The starting design was a 67-residue helical minibinder that sat against the helices and a neighbouring loop of its target, a HEPN domain-containing protein from Thermoprotei.

Target sequence, possibly one domain of the protein: MSFLLENAKNFFHDANRDFEEGIWNLSVFRSEQALQLCVKYKLYTYLGDYTKTHNLKELLEALKRFENVNVDSLMVDFLTQSYMSKRYLPYVFSKETAEKVLKFVENLMKMLKCL

Starting binder: MSPLLRRLIDAGQATTDPEYKDTLTDMIIATAFATLGPEFFAEIEEIKRANEDNPDGAIAAIEKLAN

This is the structural model for those sequences.
């Protein structure tokens, strides 16, 4: 249903706002969340259902059965692990890293027609 | 060493793009915190401090720590 798509767009908007406010770690986290919801929406459009996992890598692997999602696997694996371990990150990402993540997520969400 | 940390380190050592190397260094340090565990946090913090403007040094030190 369109709630997944609307929430994906809202998280992406929030990630952009976090980035503009200089909250780099939150921008990275919300970018990854936006992408998860976008992929769940796409899986719903093909299957009439979606998995409830928070594992971005698994979601993208499932989507590959229906779409060509040949993306940077290093970035996907990093974002997957970053979400899973968020409570263990005393490290603050740089603006440049957050910007690259935001751009990666934006490009992929556009490719998937979530933006 | 986790497979992700190995791949990030290999990419960081291979690239000639200083901007990409800076980004990979961020990702390497974050992944070290996530995968090596809390008993290593003080040493990872020291590596970051000791190599603030030295990405190659930071990457090499994390590699040594994780091996």
């Amino acid at each position: 249903m369109s709630f997944l798509l609307e929430n994906a767009k809202n998280f992406f908007h929030d990630a952009n706002r976090d980035f503009e406010e200089g909250i780099w770690n939150l921008s990275v986290f919300r970018s990854e969340q936006a992408l998860q919801l976008c992929v769940k929406y796409k899986l719903y459009t093909y299957l009439g259902d979606y998995t409830k996992t928070h594992n971005l890598k698994e979601l993208l692997e499932a989507l590959k059965r229906f779409e060509n999602v040949n993306v940077d696997s290093l970035m996907v694996d990093f974002l997957t692990q970053s979400y899973m371990s968020k409570r263990y990150l005393p490290y603050v990402f740089s603006k440049e890293t957050a910007e690259k993540v935001l751009k990666f997520v934006e490009n992929l969400m556009k490719m998937l027609k979530c933006l | 060493m986790s497979p992700l940390l190995r791949r990030l380190i290999d990419a960081g050592q291979a690239t000639t793009d200083p901007e990409y190397k800076d980004t990979l260094t961020d990702m390497i340090i974050a992944t070290a915190f996530a995968t090596l565990g809390p008993e290593f946090f003080a040493e990872i913090e020291e590596i970051k401090r000791a190599n603030e403007d030295n990405p190659d040094g930071a990457i090499a030190a994390i590699e040594k720590l994780a091996n």

On the binder's first helix, Leu4 lay against target Asp77 and Gln81, while Arg7 and Leu8 met target Leu74. Arg7 also made a salt bridge to target Asp77. On the second helix, Thr23 rested on target Thr97 and Lys100, and Met27 on target Phe78. Binder Asp26, Ile29, Ala30 and Phe33 gathered around the target loop's Tyr91, joined by Lys48 from the third helix.

Plausible as they may look, all the structures and binding effects here were predicted, not measured.

The first candidate, with glutamine in place of Leu4 and tyrosine in place of Phe41, was expected to weaken binding greatly. No reliable pose emerged. Phe41 had made no steady target contact, so losing leucine's packing was the likelier cause, though the two mutations were not separated.

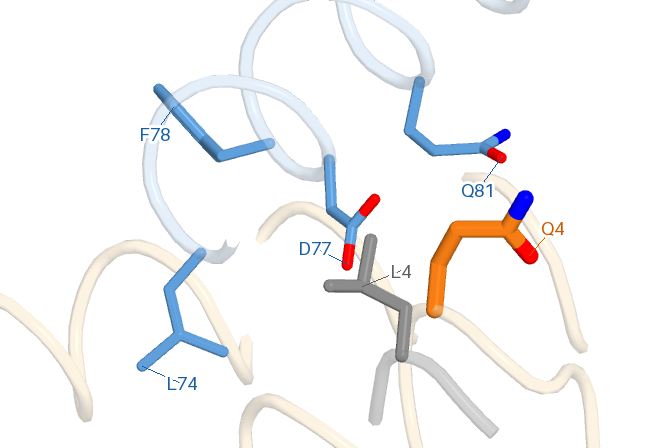
Glutamine in place of Leu4 near target Leu74, Asp77, Phe78 and Gln81, with the old side chain gray, the new one orange and target residues blue. In every panel, a dashed line is a polar contact in that particular model; some don't hold up in repeat predictions, and the text doesn't count them.

Next came tyrosine in place of Glu19 and glutamate in place of Ile29. Predicted affinity fell sharply, and the binder could not be placed with confidence. Glu19 had only grazed target Lys100, whereas Ile29 had leaned on target Tyr91, an aromatic surface that a charged side chain may have suited poorly.

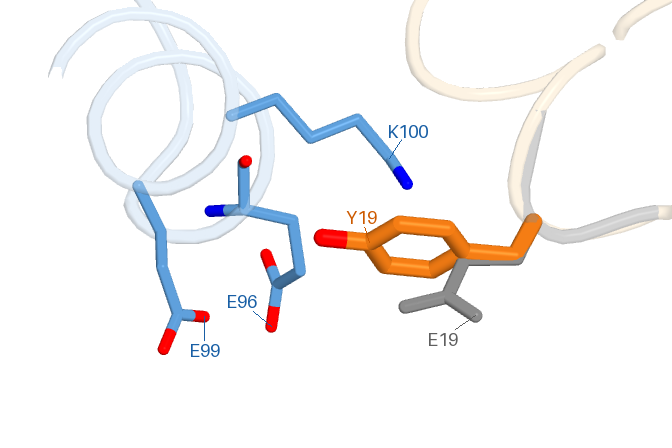
Tyrosine in place of Glu19, laid onto the earlier pose, near target Glu96, Glu99 and Lys100.

A candidate with isoleucine in place of Leu8 and glutamine in place of Thr23 seemed, as modelled, to bind far less strongly than the working design. Its position was uncertain. Either altered branching against target Leu74 or a longer side chain beside target Thr97 and Lys100 could have spoiled the fit.

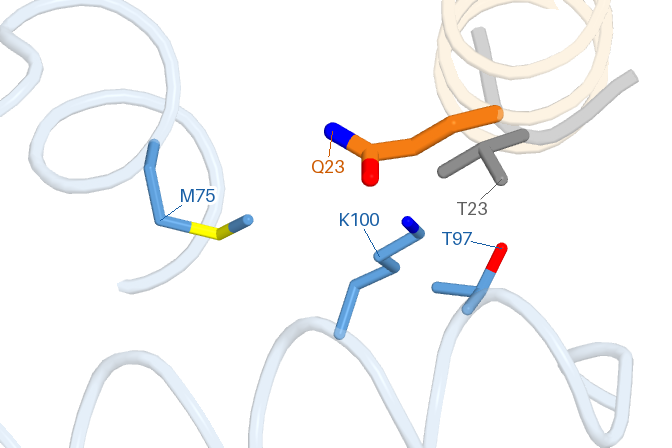
Glutamine in place of Thr23 near target Met75, Thr97 and Lys100.

With leucine in place of Ala30, the binder was predicted to hold on more loosely than the working design. Leucine kept alanine's contacts with target Tyr91 and Phe93 and also reached Phe78, but binder Asp26 stopped packing against Tyr91. The extra bulk may have pushed the surfaces apart.

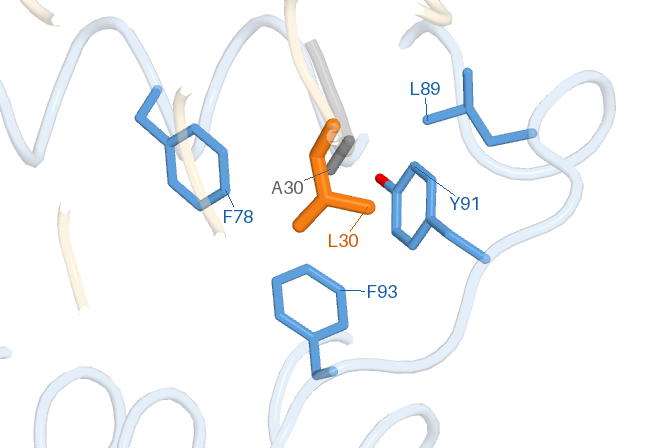
Leucine in place of Ala30 among target Phe78, Leu89, Tyr91 and Phe93.

Asparagine in place of Thr23, together with tryptophan in place of Asp26, was expected to weaken binding severely. There was no dependable pose. Asp26 had hydrogen-bonded to target Tyr91, Ser94 and Thr97, and a large indole ring may not have fitted there, although the asparagine could also have contributed.

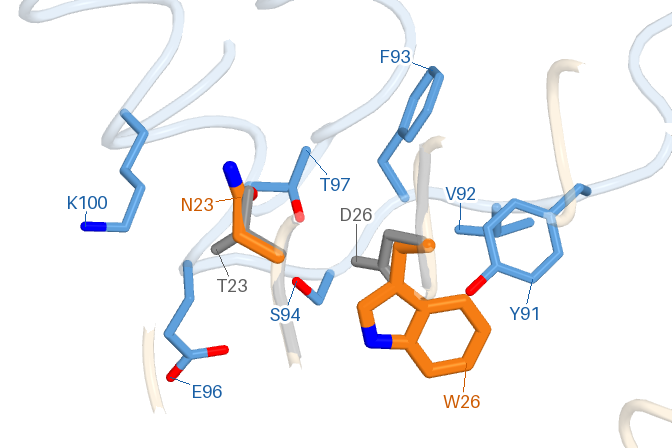
Tryptophan in place of Asp26 and asparagine in place of Thr23, laid onto the earlier pose, near target Tyr91, Ser94, Thr97 and Lys100.

Then came alanine in place of Asp26. Predicted affinity improved, and this became the working design. The aspartate's side-chain hydrogen bonds vanished, while Ala26 nestled against target Thr97 and hydrogen-bonded to it through its own backbone.

The pose also shifted. Binder Tyr20 gained packing and a hydrogen bond with target Asp72, Met27 reached target Met75, and Phe33 moved from target Pro90 to Val92. Ile29 left target Tyr91, and Arg7 lost a hydrogen bond to target Ser73. Burying a charge is costly, so a small neutral residue may have let the helix settle more comfortably.

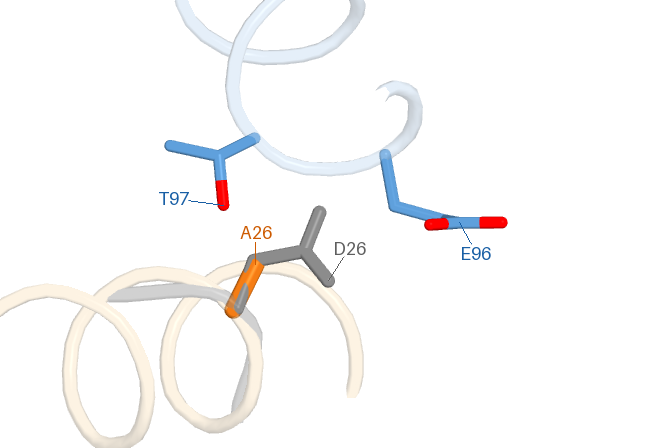
Alanine in place of Asp26 near target Glu96 and Thr97, with the old binder laid onto the new pose.

The candidate with methionine in place of Thr23 appeared in the prediction to bind far less strongly than the new working design. Methionine kept target Lys100 and added Met75, but Ala26 lost its backbone hydrogen bond, and Phe33 slid from target Val92 to Tyr91. The longer side chain probably disturbed the seating of the helix.

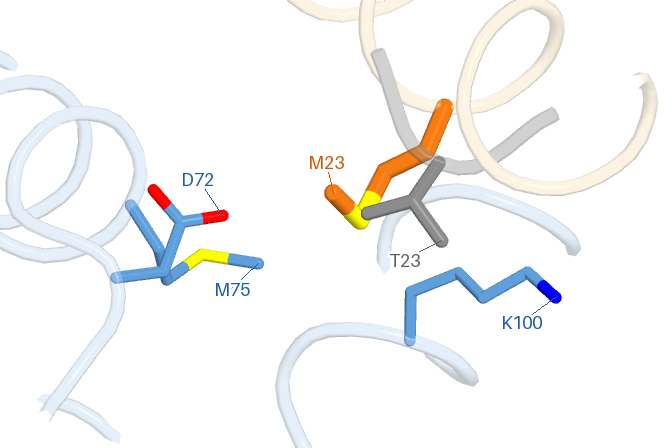
Methionine in place of Thr23 near target Asp72, Met75 and Lys100.

With glutamine in place of Ala26, the binder's computed grip was looser than the working design's. Glutamine preserved the contacts with target Thr97 and reached Glu96, while binder Asp22 gained a salt bridge to target Lys100. Those gains did not explain the decline, though it fitted a preference for a small residue here.

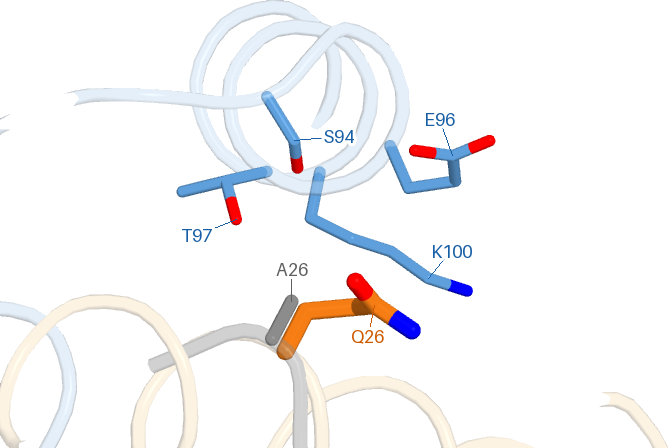
Glutamine in place of Ala26 near target Serine 94, Glu96, Thr97 and Lys100.

Serine in place of Leu4 was expected to weaken binding drastically. No convincing pose remained. Serine, like the glutamine tried earlier, is polar, which suggested that leucine's hydrophobic surface mattered against the carbon portions of target Asp77 and Gln81.

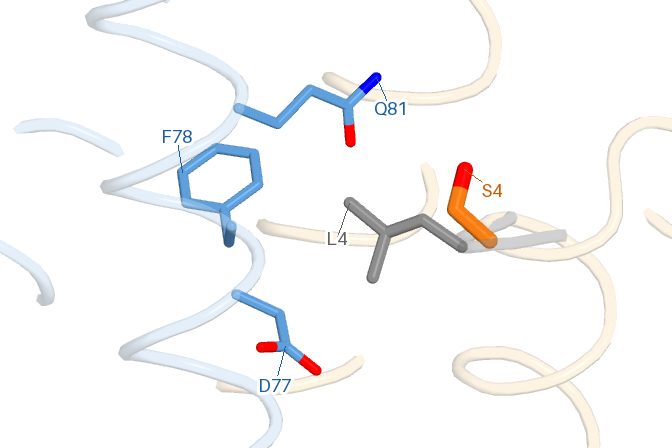
Serine in place of Leu4 near target Asp77, Phe78 and Gln81.

Leucine in place of Ala30 was tried again, now alongside Ala26. Predicted affinity dropped steeply, leaving no trustworthy pose. In the working design, Ala30 sat against target Phe78 and Phe93. Leucine had now fared poorly in both backgrounds, suggesting little spare room beside those rings.

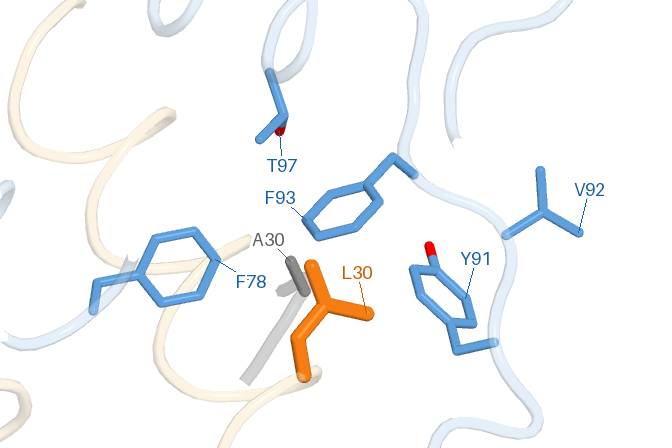
Leucine in place of Ala30 near target Phe78, Tyr91, Val92, Phe93 and Thr97.

A candidate with methionine in place of Phe33 and valine in place of Pro38 seemed, as modelled, to bind more strongly than the working design, and both mutations were carried forward. Met33 kept the contact with target Val92, while Val38 met target Pro90, where the binder's proline had had no steady partner. Flexible methionine and hydrophobic valine may have fitted the loop better, but neither could be credited alone.

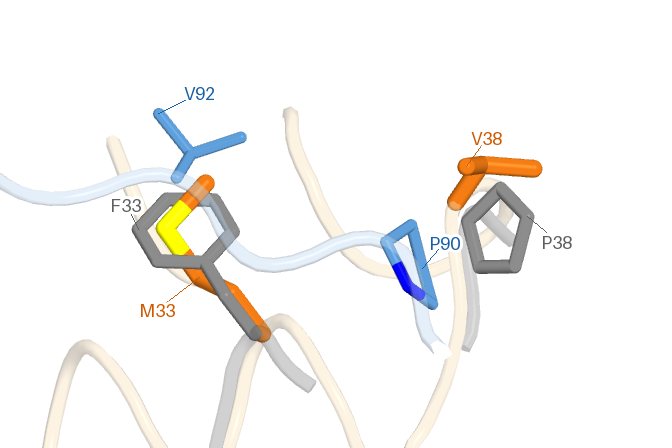
Methionine in place of Phe33 and valine in place of Pro38 beside target Pro90 and Val92.

With tryptophan in place of Thr23, the binder was predicted to hold on far more loosely than the working design. Threonine had rested on target Lys100, whereas this candidate found no clear seat. As with methionine, excess bulk was a plausible cause.

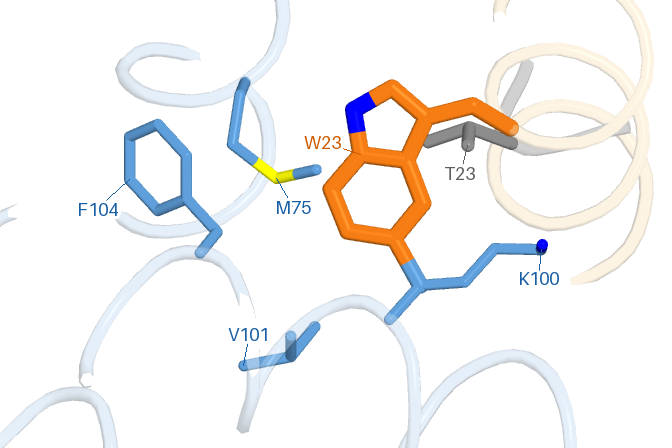
Tryptophan in place of Thr23 near target Met75, Lys100, Val101 and Phe104.

Glutamate in place of Ala42 was expected to weaken binding greatly. Neither residue touched the target steadily, yet binder Val38 and Phe41 both lost contact with target Pro90. The larger, charged side chain may have acted indirectly by displacing the third helix.

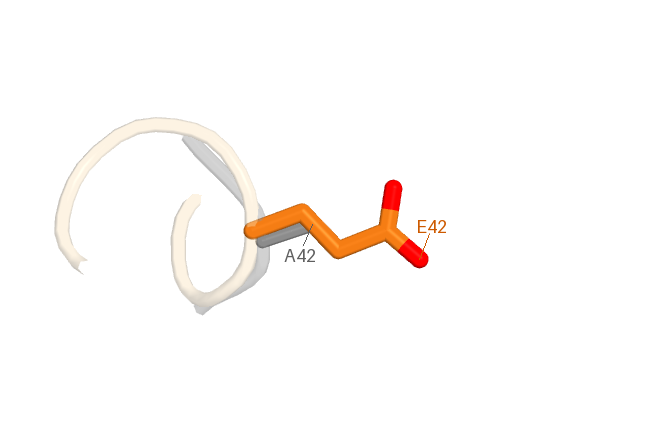
Glutamate in place of Ala42, with no target residue close enough to draw.

Another candidate had glutamine in place of Asp22. Computed affinity worsened sharply. Both side chains merely brushed target Lys100, so the contacts offered no explanation, though removing a negative charge near that lysine might have mattered.

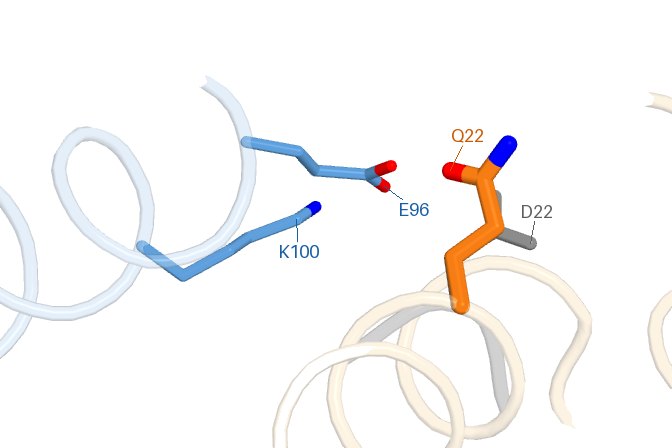
Glutamine in place of Asp22 near target Glu96 and Lys100.

The candidate with aspartate in place of Glu19 and leucine in place of Met27 was modelled as binding far less strongly than the working design. Asp19 still skimmed target Lys100, and Leu27 still met target Met75 and Phe78. Farther off, however, binder Val38 and Phe41 came away from target Pro90, hinting that one or both of these conservative mutations had tilted the binder.

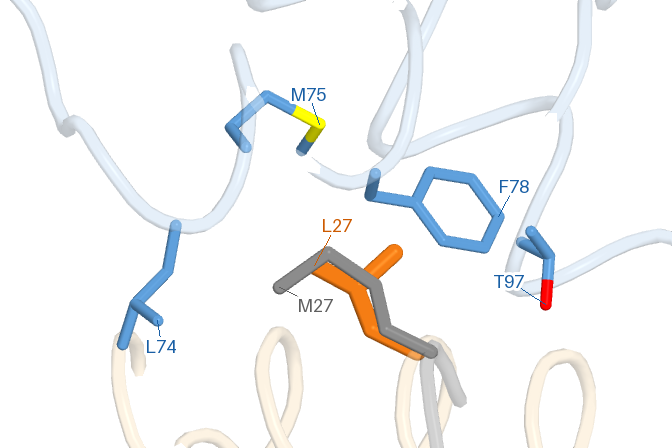
Leucine in place of Met27 near target Leu74, Met75, Phe78 and Thr97.

With glutamate in place of Ala11 and alanine in place of Val38, the predicted hold was much looser than the working design's. Glu11 pressed against target Leu74, which alanine had scarcely reached. Ala38 lost target Pro90, and Phe41 lost target Val92. A charge against a hydrophobic residue, thinner packing on the loop, or both could have been responsible.

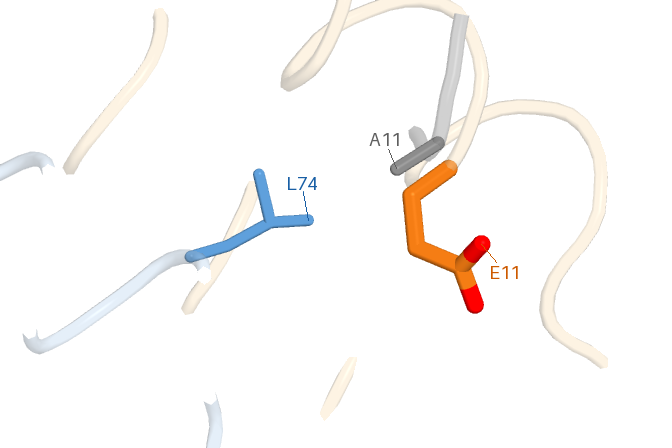
Glutamate in place of Ala11 beside target Leu74.

The best design overall carried alanine in place of Asp26, methionine in place of Phe33 and valine in place of Pro38. It was predicted to bind far better than the start, with a confidently modelled interface.

Final binder: MSPLLRRLIDAGQATTDPEYKDTLTAMIIATAMATLGVEFFAEIEEIKRANEDNPDGAIAAIEKLAN

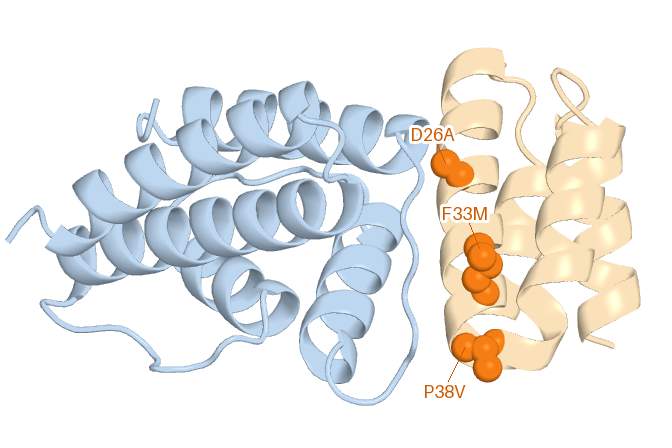
The whole final complex, with the target pale blue, the binder pale orange and the side chains that differ from the start as orange spheres.

For this target, the predictions favored close, largely hydrophobic packing along all three binder helices. On the first, that meant Leu4 against target Asp77 and Gln81, Leu8 against Leu74, and positively charged Arg7 paired with Asp77. On the second, it meant small alanines at 26 and 30, facing target Thr97 and the Phe78 and Phe93 rings respectively. Around them, compact Thr23 met target Lys100, Met27 covered Met75 and Phe78, and Tyr20 hydrogen-bonded to Asp72. The target loop from Pro90 to Val92 was best served by the binder's nonpolar Met33, Ala34, Val38 and Phe41.

The predictions disfavored larger side chains at binder positions 23, 26 and 30, a polar residue at 4, glutamate at 42 and glutamine in place of Asp22. Added contacts alone were a poor guide, since several bulkier residues touched more of the target and still lowered predicted affinity.